Biochemist: The target is a bacterial phosphoesterase: MLLGIISDTHLGPPIGAGLPDWIGEAFAGVDLILHAGDIESDGLLLELEAIAPVQAVRGNCDVDLPALPITRAIPVPGYGLILMAHRPDDALRSLMTGVRGIIHGHTHRAEFRTHTTPWVLNPGSPTKPRGGGKPSVALLTVIGEEVQAAFRFRPGSADE

The starting minibinder is: SPTLASLERAVEELRRLVESGASEDAVFAKLIEIFITFGGNIELMRQLSPEDKEILREQVRKFFGDVDDEDLFFLPPQ

Modelled complex:
Amino acid sequence: MLLGIISDTHLGPPIGAGLPDWIGEAFAGVDLILHAGDIESDGLLLELEAIAPVQAVRGNCDVDLPALPITRAIPVPGYGLILMAHRPDDALRSLMTGVRGIIHGHTHRAEFRTHTTPWVLNPGSPTKPRGGGKPSVALLTVIGEEVQAAFRFRPGSADE
Amino acid sequence: SPTLASLERAVEELRRLVESGASEDAVFAKLIEIFITFGGNIELMRQLSPEDKEILREQVRKFFGDVDDEDLFFLPPQ
Repeated sequence: MLLGIISDTHLGPPIGAGLPDWIGEAFAGVDLILHAGDIESDGLLLELEAIAPVQAVRGNCDVDLPALPITRAIPVPGYGLILMAHRPDDALRSLMTGVRGIIHGHTHRAEFRTHTTPWVLNPGSPTKPRGGGKPSVALLTVIGEEVQAAFRFRPGSADE
Repeated sequence: SPTLASLERAVEELRRLVESGASEDAVFAKLIEIFITFGGNIELMRQLSPEDKEILREQVRKFFGDVDDEDLFFLPPQ
């Protein structure tokens, strides 16, 4: 199972800008897209849905998206639960036995802690990275009991 | 069942792991155990001393990054 992981896109109105092409290319062939919040527009969610089914959570900046839940527990068949929340504190307050991994955003810093249980993934921000990072999304591959993550960066971001 | 005394004991165990220089994996595992057991009980978590709240904030910040809102102990308005 291949998942596209994205957060902190901050692509608000007007919707005309659309999803950056490199993200569409990075997510080509994924089975599911997970958005960890700070989306700022329905239009972005619609663009992502054209690639694959989307599950999203509400971030601090998503005041106009009240239907989004604060947390999601995503069952991955044959693997277990992935808990997603925009803020780490919301994830921690909803944490339960059986969670294999935590996906969050908020800090805009791409990071994957692979040696912890649960593992922790932040895909960073594809538009507004922090801490000297590059604009990023993540791919998460789940095969049996194993998980691997890979970051994908905006082309040319090494010059920024 | 979760009580303030059991929560305080769990936080003290976390503190001792940190102060003894235990591995990041051991500290993380204890932090996770605290939140699985107590994290959904905001009323209980709010009763922790300022010192106990701070050790939890510090470890959350360490493993999950700096978070602008320190609301582990308060729900934000919906």

All structures and binding outcomes here are computed predictions, not assay results.

Step one mutates the binder with F35H, V60L and G65I. F35 and V60 rest on the target's L92, while G65 grazes its T107. How does predicted affinity compare with the start?

Structural biologist: It falls far short. H35 and L60 still meet L92, and I65 reaches the target's T107 and R109, but binder V67 loses target H106. Polar histidine may suit leucine poorly, or isoleucine may strain the loop.

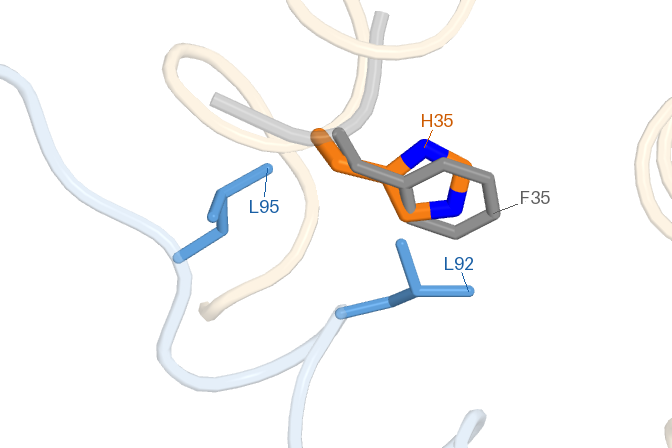
F35H beside target L92 and L95, with the old side chain gray, the new orange and the target blue. The close-ups each come from a single predicted structure, whose polar contacts are dashed; some don't hold up in repeat predictions, and the text doesn't count them.

Biochemist: Next come I32R, F35W and I36Y in helix 2, where the old residues cover the target's L92, L95, M96 and P118. Does modelled complementarity improve?

Structural biologist: No, predicted binding worsens greatly. The pose shifts, R32 keeps only L95, W35 stays on L92, and Y36 loses L95 and M96. Charge and bulk probably crowd this nonpolar patch.

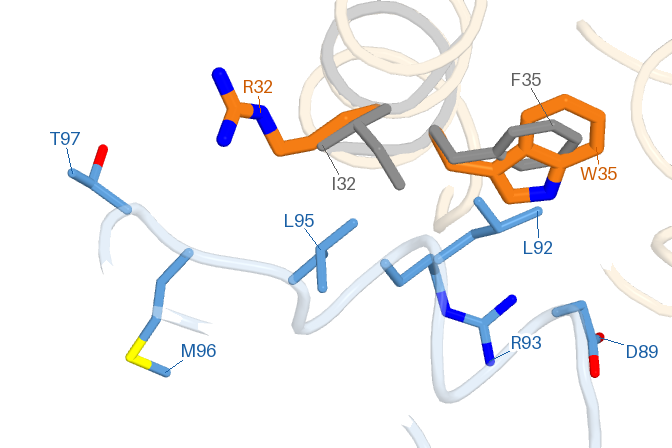
I32R and F35W near target L92, L95 and M96.

Biochemist: Take L72D and F73L, in the tail loop. L72 lies against target D89, while F73 has no stable partner. Do they strengthen or weaken the modelled complex?

Structural biologist: They strengthen it, giving a new incumbent. L73 takes over D89, and its backbone hydrogen-bonds to target R93. D72 makes little contact, but binder D71 gains a salt bridge to target R87 and a hydrogen bond to H106. The loop seems better seated.

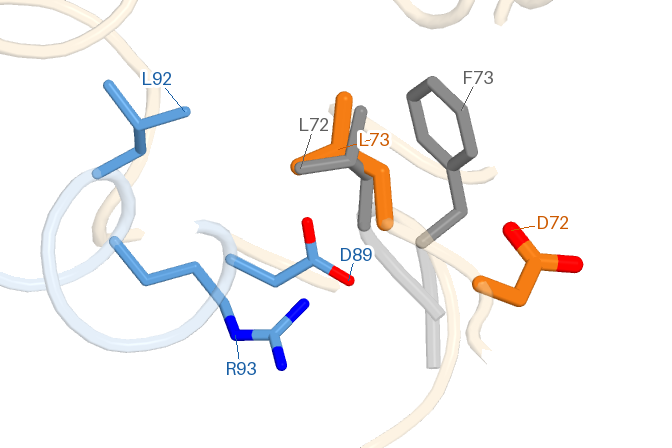
L72D and F73L near target D89, L92 and R93.

Biochemist: Now D25N, I32V and I36Q. D25 brushes target H115, I32 touches L95 and P118, and I36 touches L95 and M96. Is predicted recognition compromised?

Structural biologist: No, it improves, and this becomes the incumbent. In a shifted pose, V32 keeps L95, N25 hydrogen-bonds to the target backbone at T117, and Q36 does so at L92 and L95. Binder F28 and L31 gain L92. The amides plausibly anchor helix 2 on exposed backbone, though no mutation is isolated.

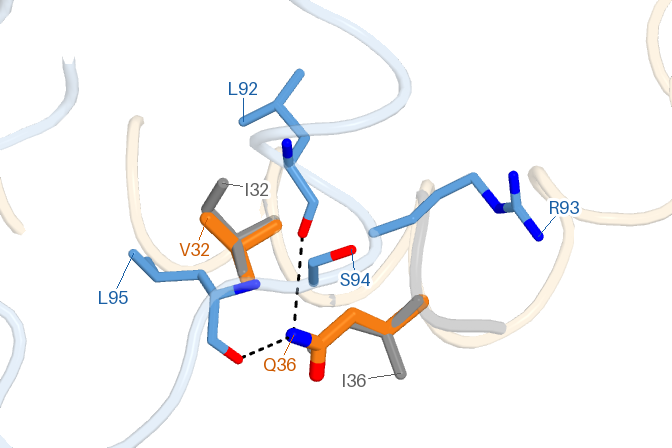
I36Q and I32V near target L92, R93 and L95.

Biochemist: Consider V27I, R61K and V67M. V27 has no lasting target contact, R61 skims R113, and V67 sits on T107. How does predicted affinity compare?

Structural biologist: It closely matches the incumbent, which stays. Contacts are essentially unchanged, as might be expected of conservative, peripheral swaps.

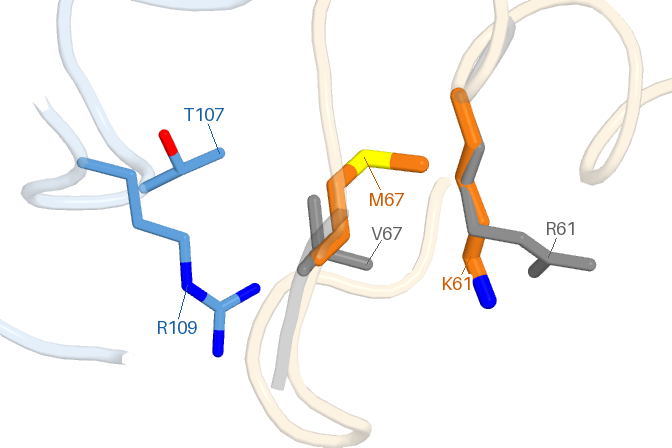
V67M and R61K with target T107 and R109.

Biochemist: Then E24R, F35I and V60L. E24 touches target H115, F35 covers D89 and L92, and V60 is only lightly involved with P88 and L92. Is the modelled fit better?

Structural biologist: No, predicted binding is much worse. R24 hydrogen-bonds to H115, I35 trades D89 for R93, and L60 remains marginal. Losing the flat ring at 35 may hurt, although V60L, shared with step one, is also suspect.

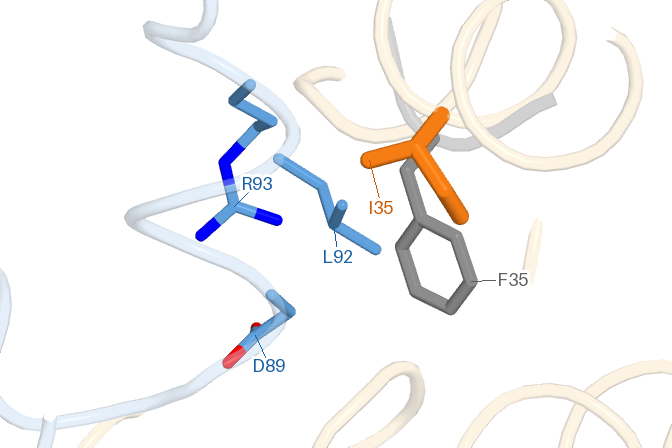
F35I near target D89, L92 and R93.

Biochemist: What about F63H and D66Y? F63 leans on the target's H115 and T116, and D66 holds R109 by packing and a backbone hydrogen bond. Is the predicted complex stronger or weaker?

Structural biologist: Weaker. H63 hydrogen-bonds to H115 but gives up the packing. Y66 still touches R109 without the backbone bond, and binder D68 loses its salt bridge to that arginine. Both losses could contribute.

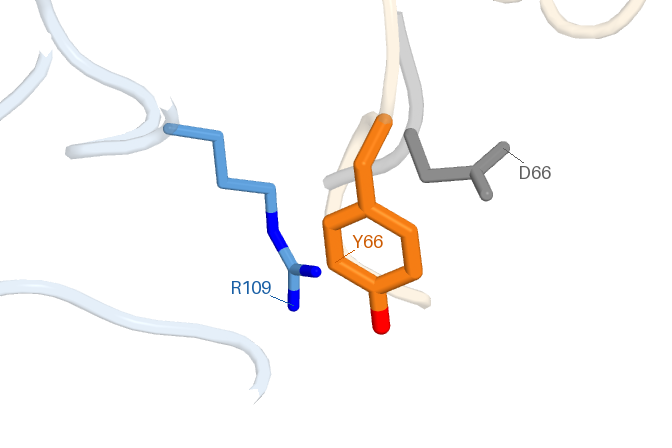
D66Y beside target R109.

Biochemist: Next are F35T, Q36L and F64V. F35 and Q36 grip the target around L92, while F64 nestles among P88, L92, I102, H104 and V120. Does predicted recognition suffer?

Structural biologist: Yes, severely, and no reliable pose emerges. Valine probably underfills that largely nonpolar pocket, while the other mutations remove a ring and a hydrogen-bonding amide.

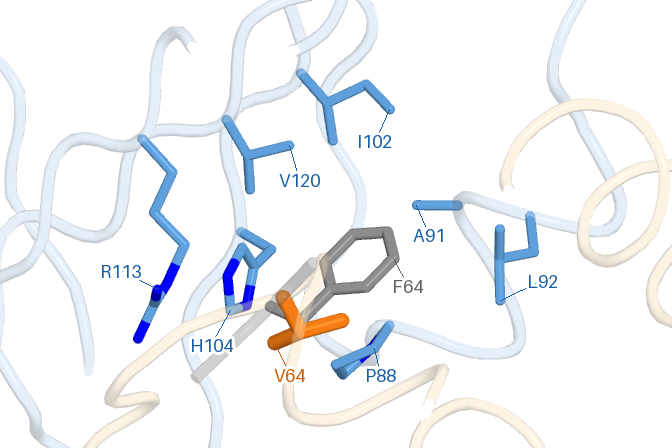
F64V laid onto the earlier pose, among target P88, L92, I102, H104 and V120.

Biochemist: Now E24D, K62R and D66P. E24 rests on target H115, K62 hardly reaches R113 and H115, and D66 engages R109. Where does predicted affinity stand?

Structural biologist: The variant outperforms the incumbent and replaces it. D24 adds a hydrogen bond to H115, R62 stays peripheral, and P66 preserves the packing and backbone bond to R109. The shorter acid may reach histidine more neatly, and proline may steady the loop.

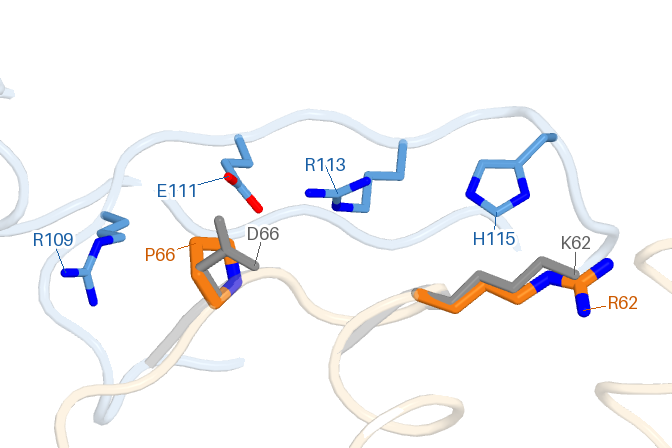
D66P and K62R near target R109, R113 and H115.

Biochemist: Take L31F and D71P. L31 contacts target L92, and D71 lies on H106 while pairing with R130. Does modelled complementarity improve?

Structural biologist: No, predicted binding drops sharply. F31 keeps L92, but P71 lets go of the target. Binder F64 loses I102, V67 loses T107, and P66 loses its bond to R109. Removing the acid probably unmoors the loop, though the bulkier F31 could contribute.

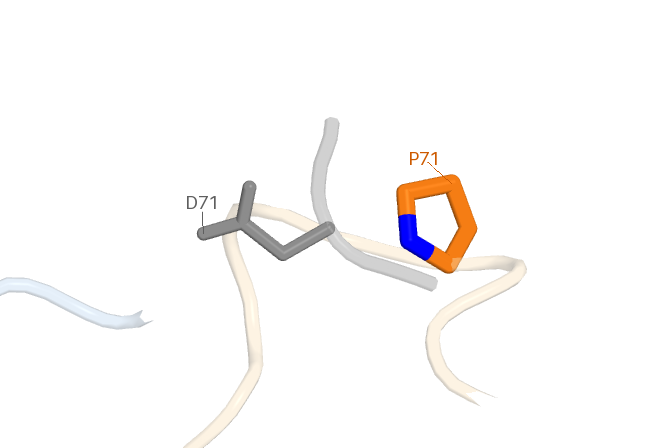
D71P, with no target residue close enough to be drawn.

Biochemist: Then F63R, F64N and E70V. F63 covers target H115 and T116, F64 fills its pocket, and E70 grazes R130. Do they strengthen or weaken the modelled complex?

Structural biologist: They weaken it drastically, leaving no trustworthy pose. Asparagine is likely too small and polar for the pocket, and arginine at 63 may be repelled by target R113.

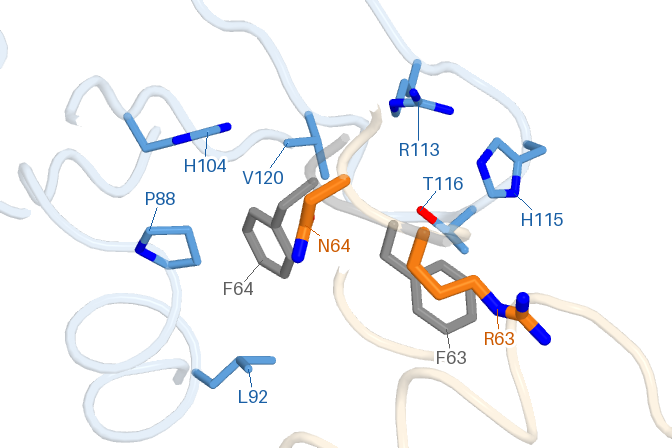
F64N and F63R laid onto the earlier pose, near target L92, H104, R113 and H115.

Biochemist: V32I, Q36I and L73F restore starting residues. V32 touches target L95, Q36 bonds to the backbone of L92 and L95, and L73 touches D89. Is predicted recognition compromised?

Structural biologist: Yes, badly. The pose shifts, with I32 regaining P118, I36 regaining M96, and F73 spreading over D89, L92 and R93. However, the hydrogen bonds from binder positions 25 and 36 vanish. Extra nonpolar contact apparently cannot replace them.

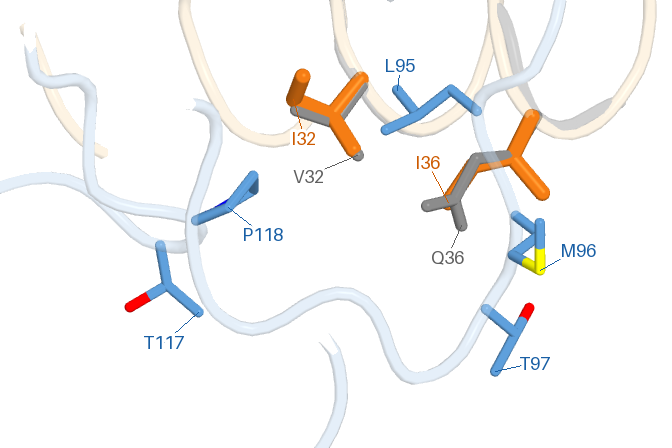
Q36I and V32I near target L95, M96 and P118.

Biochemist: Consider G39K, P66E and D71G. The backbones of G39 and P66 bond to target R93 and R109 respectively, and D71 meets H106 and R130. How does predicted affinity compare?

Structural biologist: It falls short of the incumbent. K39 and E66 touch their arginines without those bonds, and G71 disengages. Binder D72 gains a backbone bond to target R87, which seems too little compensation.

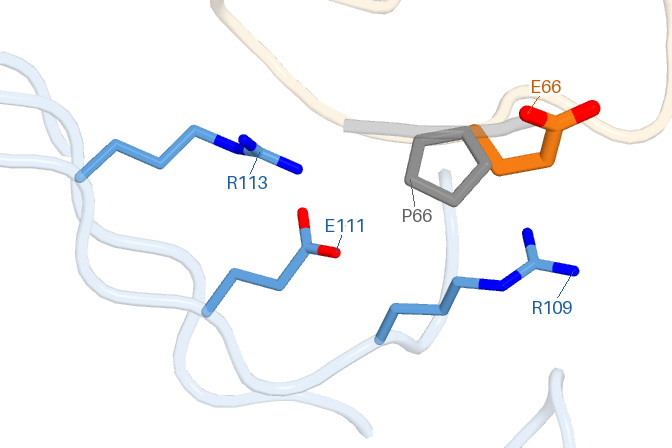
P66E near target R109, E111 and R113.

Biochemist: Now L31A, F64W and E70L. L31 sits on target L92, F64 occupies the pocket, and E70 just brushes R130. Is the modelled fit better?

Structural biologist: No, predicted binding is far worse, with no dependable pose. Tryptophan may overfill the pocket, and alanine would leave L92 less covered.

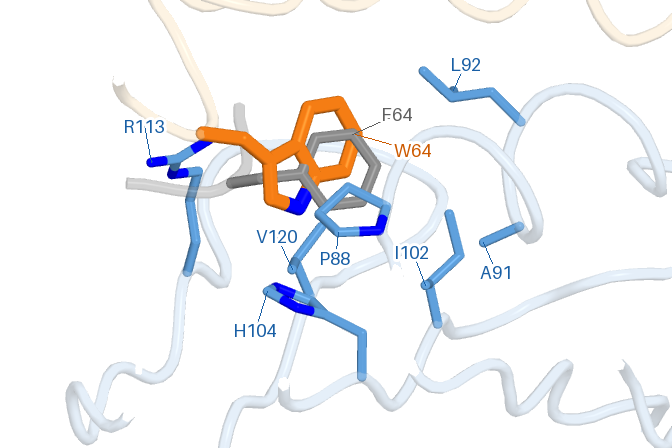
F64W among target P88, L92, I102, H104 and V120.

Biochemist: Next come F28T, F64Y and L75F. F28 spans target L92, T116 and P118, F64 is in the pocket, and L75 skims R87. Is the predicted complex stronger or weaker?

Structural biologist: Much weaker. T28 keeps only T116, Y64 loses P88 and H104, and F75 finds no steady partner. The pocket may resist a hydroxyl, but shrinking F28 could matter as much.

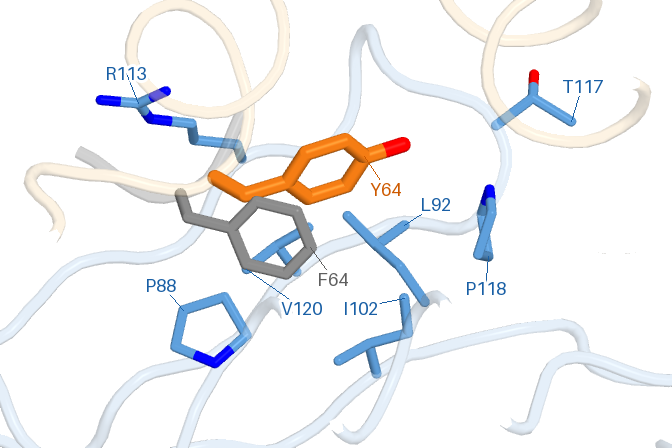
F64Y among target P88, L92, I102 and V120.

Biochemist: Take V18A and P77A. V18, in helix 1, has no stable target contact, and P77 lightly touches N60 and R87. Does predicted recognition suffer?

Structural biologist: No, it is essentially unaffected, and the incumbent stays. Contacts are unchanged, suggesting neither side chain contributes much.

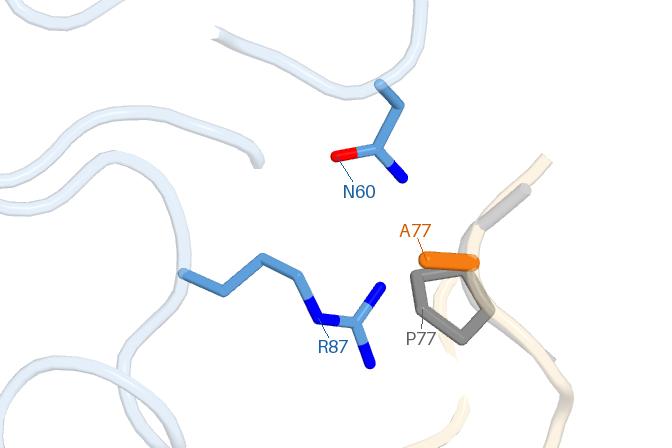
P77A near target N60 and R87.

Biochemist: Which design is best overall, and what does this target want?

Structural biologist: The best comes from step nine, and is predicted to bind far better than the start, with a confidently modelled interface. It carries E24D, D25N, I32V, I36Q, K62R, D66P, L72D and F73L: SPTLASLERAVEELRRLVESGASDNAVFAKLVEIFQTFGGNIELMRQLSPEDKEILREQVRRFFGPVDDEDDLFLPPQ

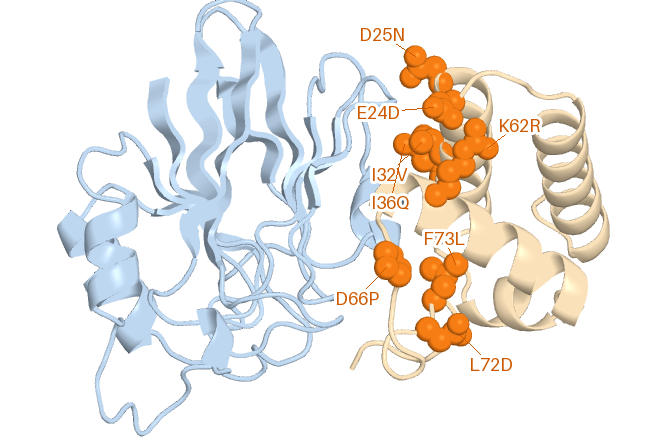
The final complex, target pale blue and binder pale orange, with side chains differing from the start as orange spheres.

Structural biologist: The predictions favor a nonpolar center, with binder F64 in the pocket lined by target P88, L92, I102, H104 and V120. Binder F28, L31 and F35 surround target L92, V32 meets L95, and F63 covers H115 and T116.

Around that center, they favor polar anchors: amides at binder 25 and 36 for the target's backbone, and aspartate at 24 for its H115. In the loop, they favor aspartates at 68 and 71 facing target R109 and R130, proline at 66, and leucine at 73 against target D89.

Since mutations always came in groups, individual contributions remain inferences. Still, the predictions argue against replacing F64 or F35, crowding helix 2, making position 36 nonpolar, or removing the acid at 71.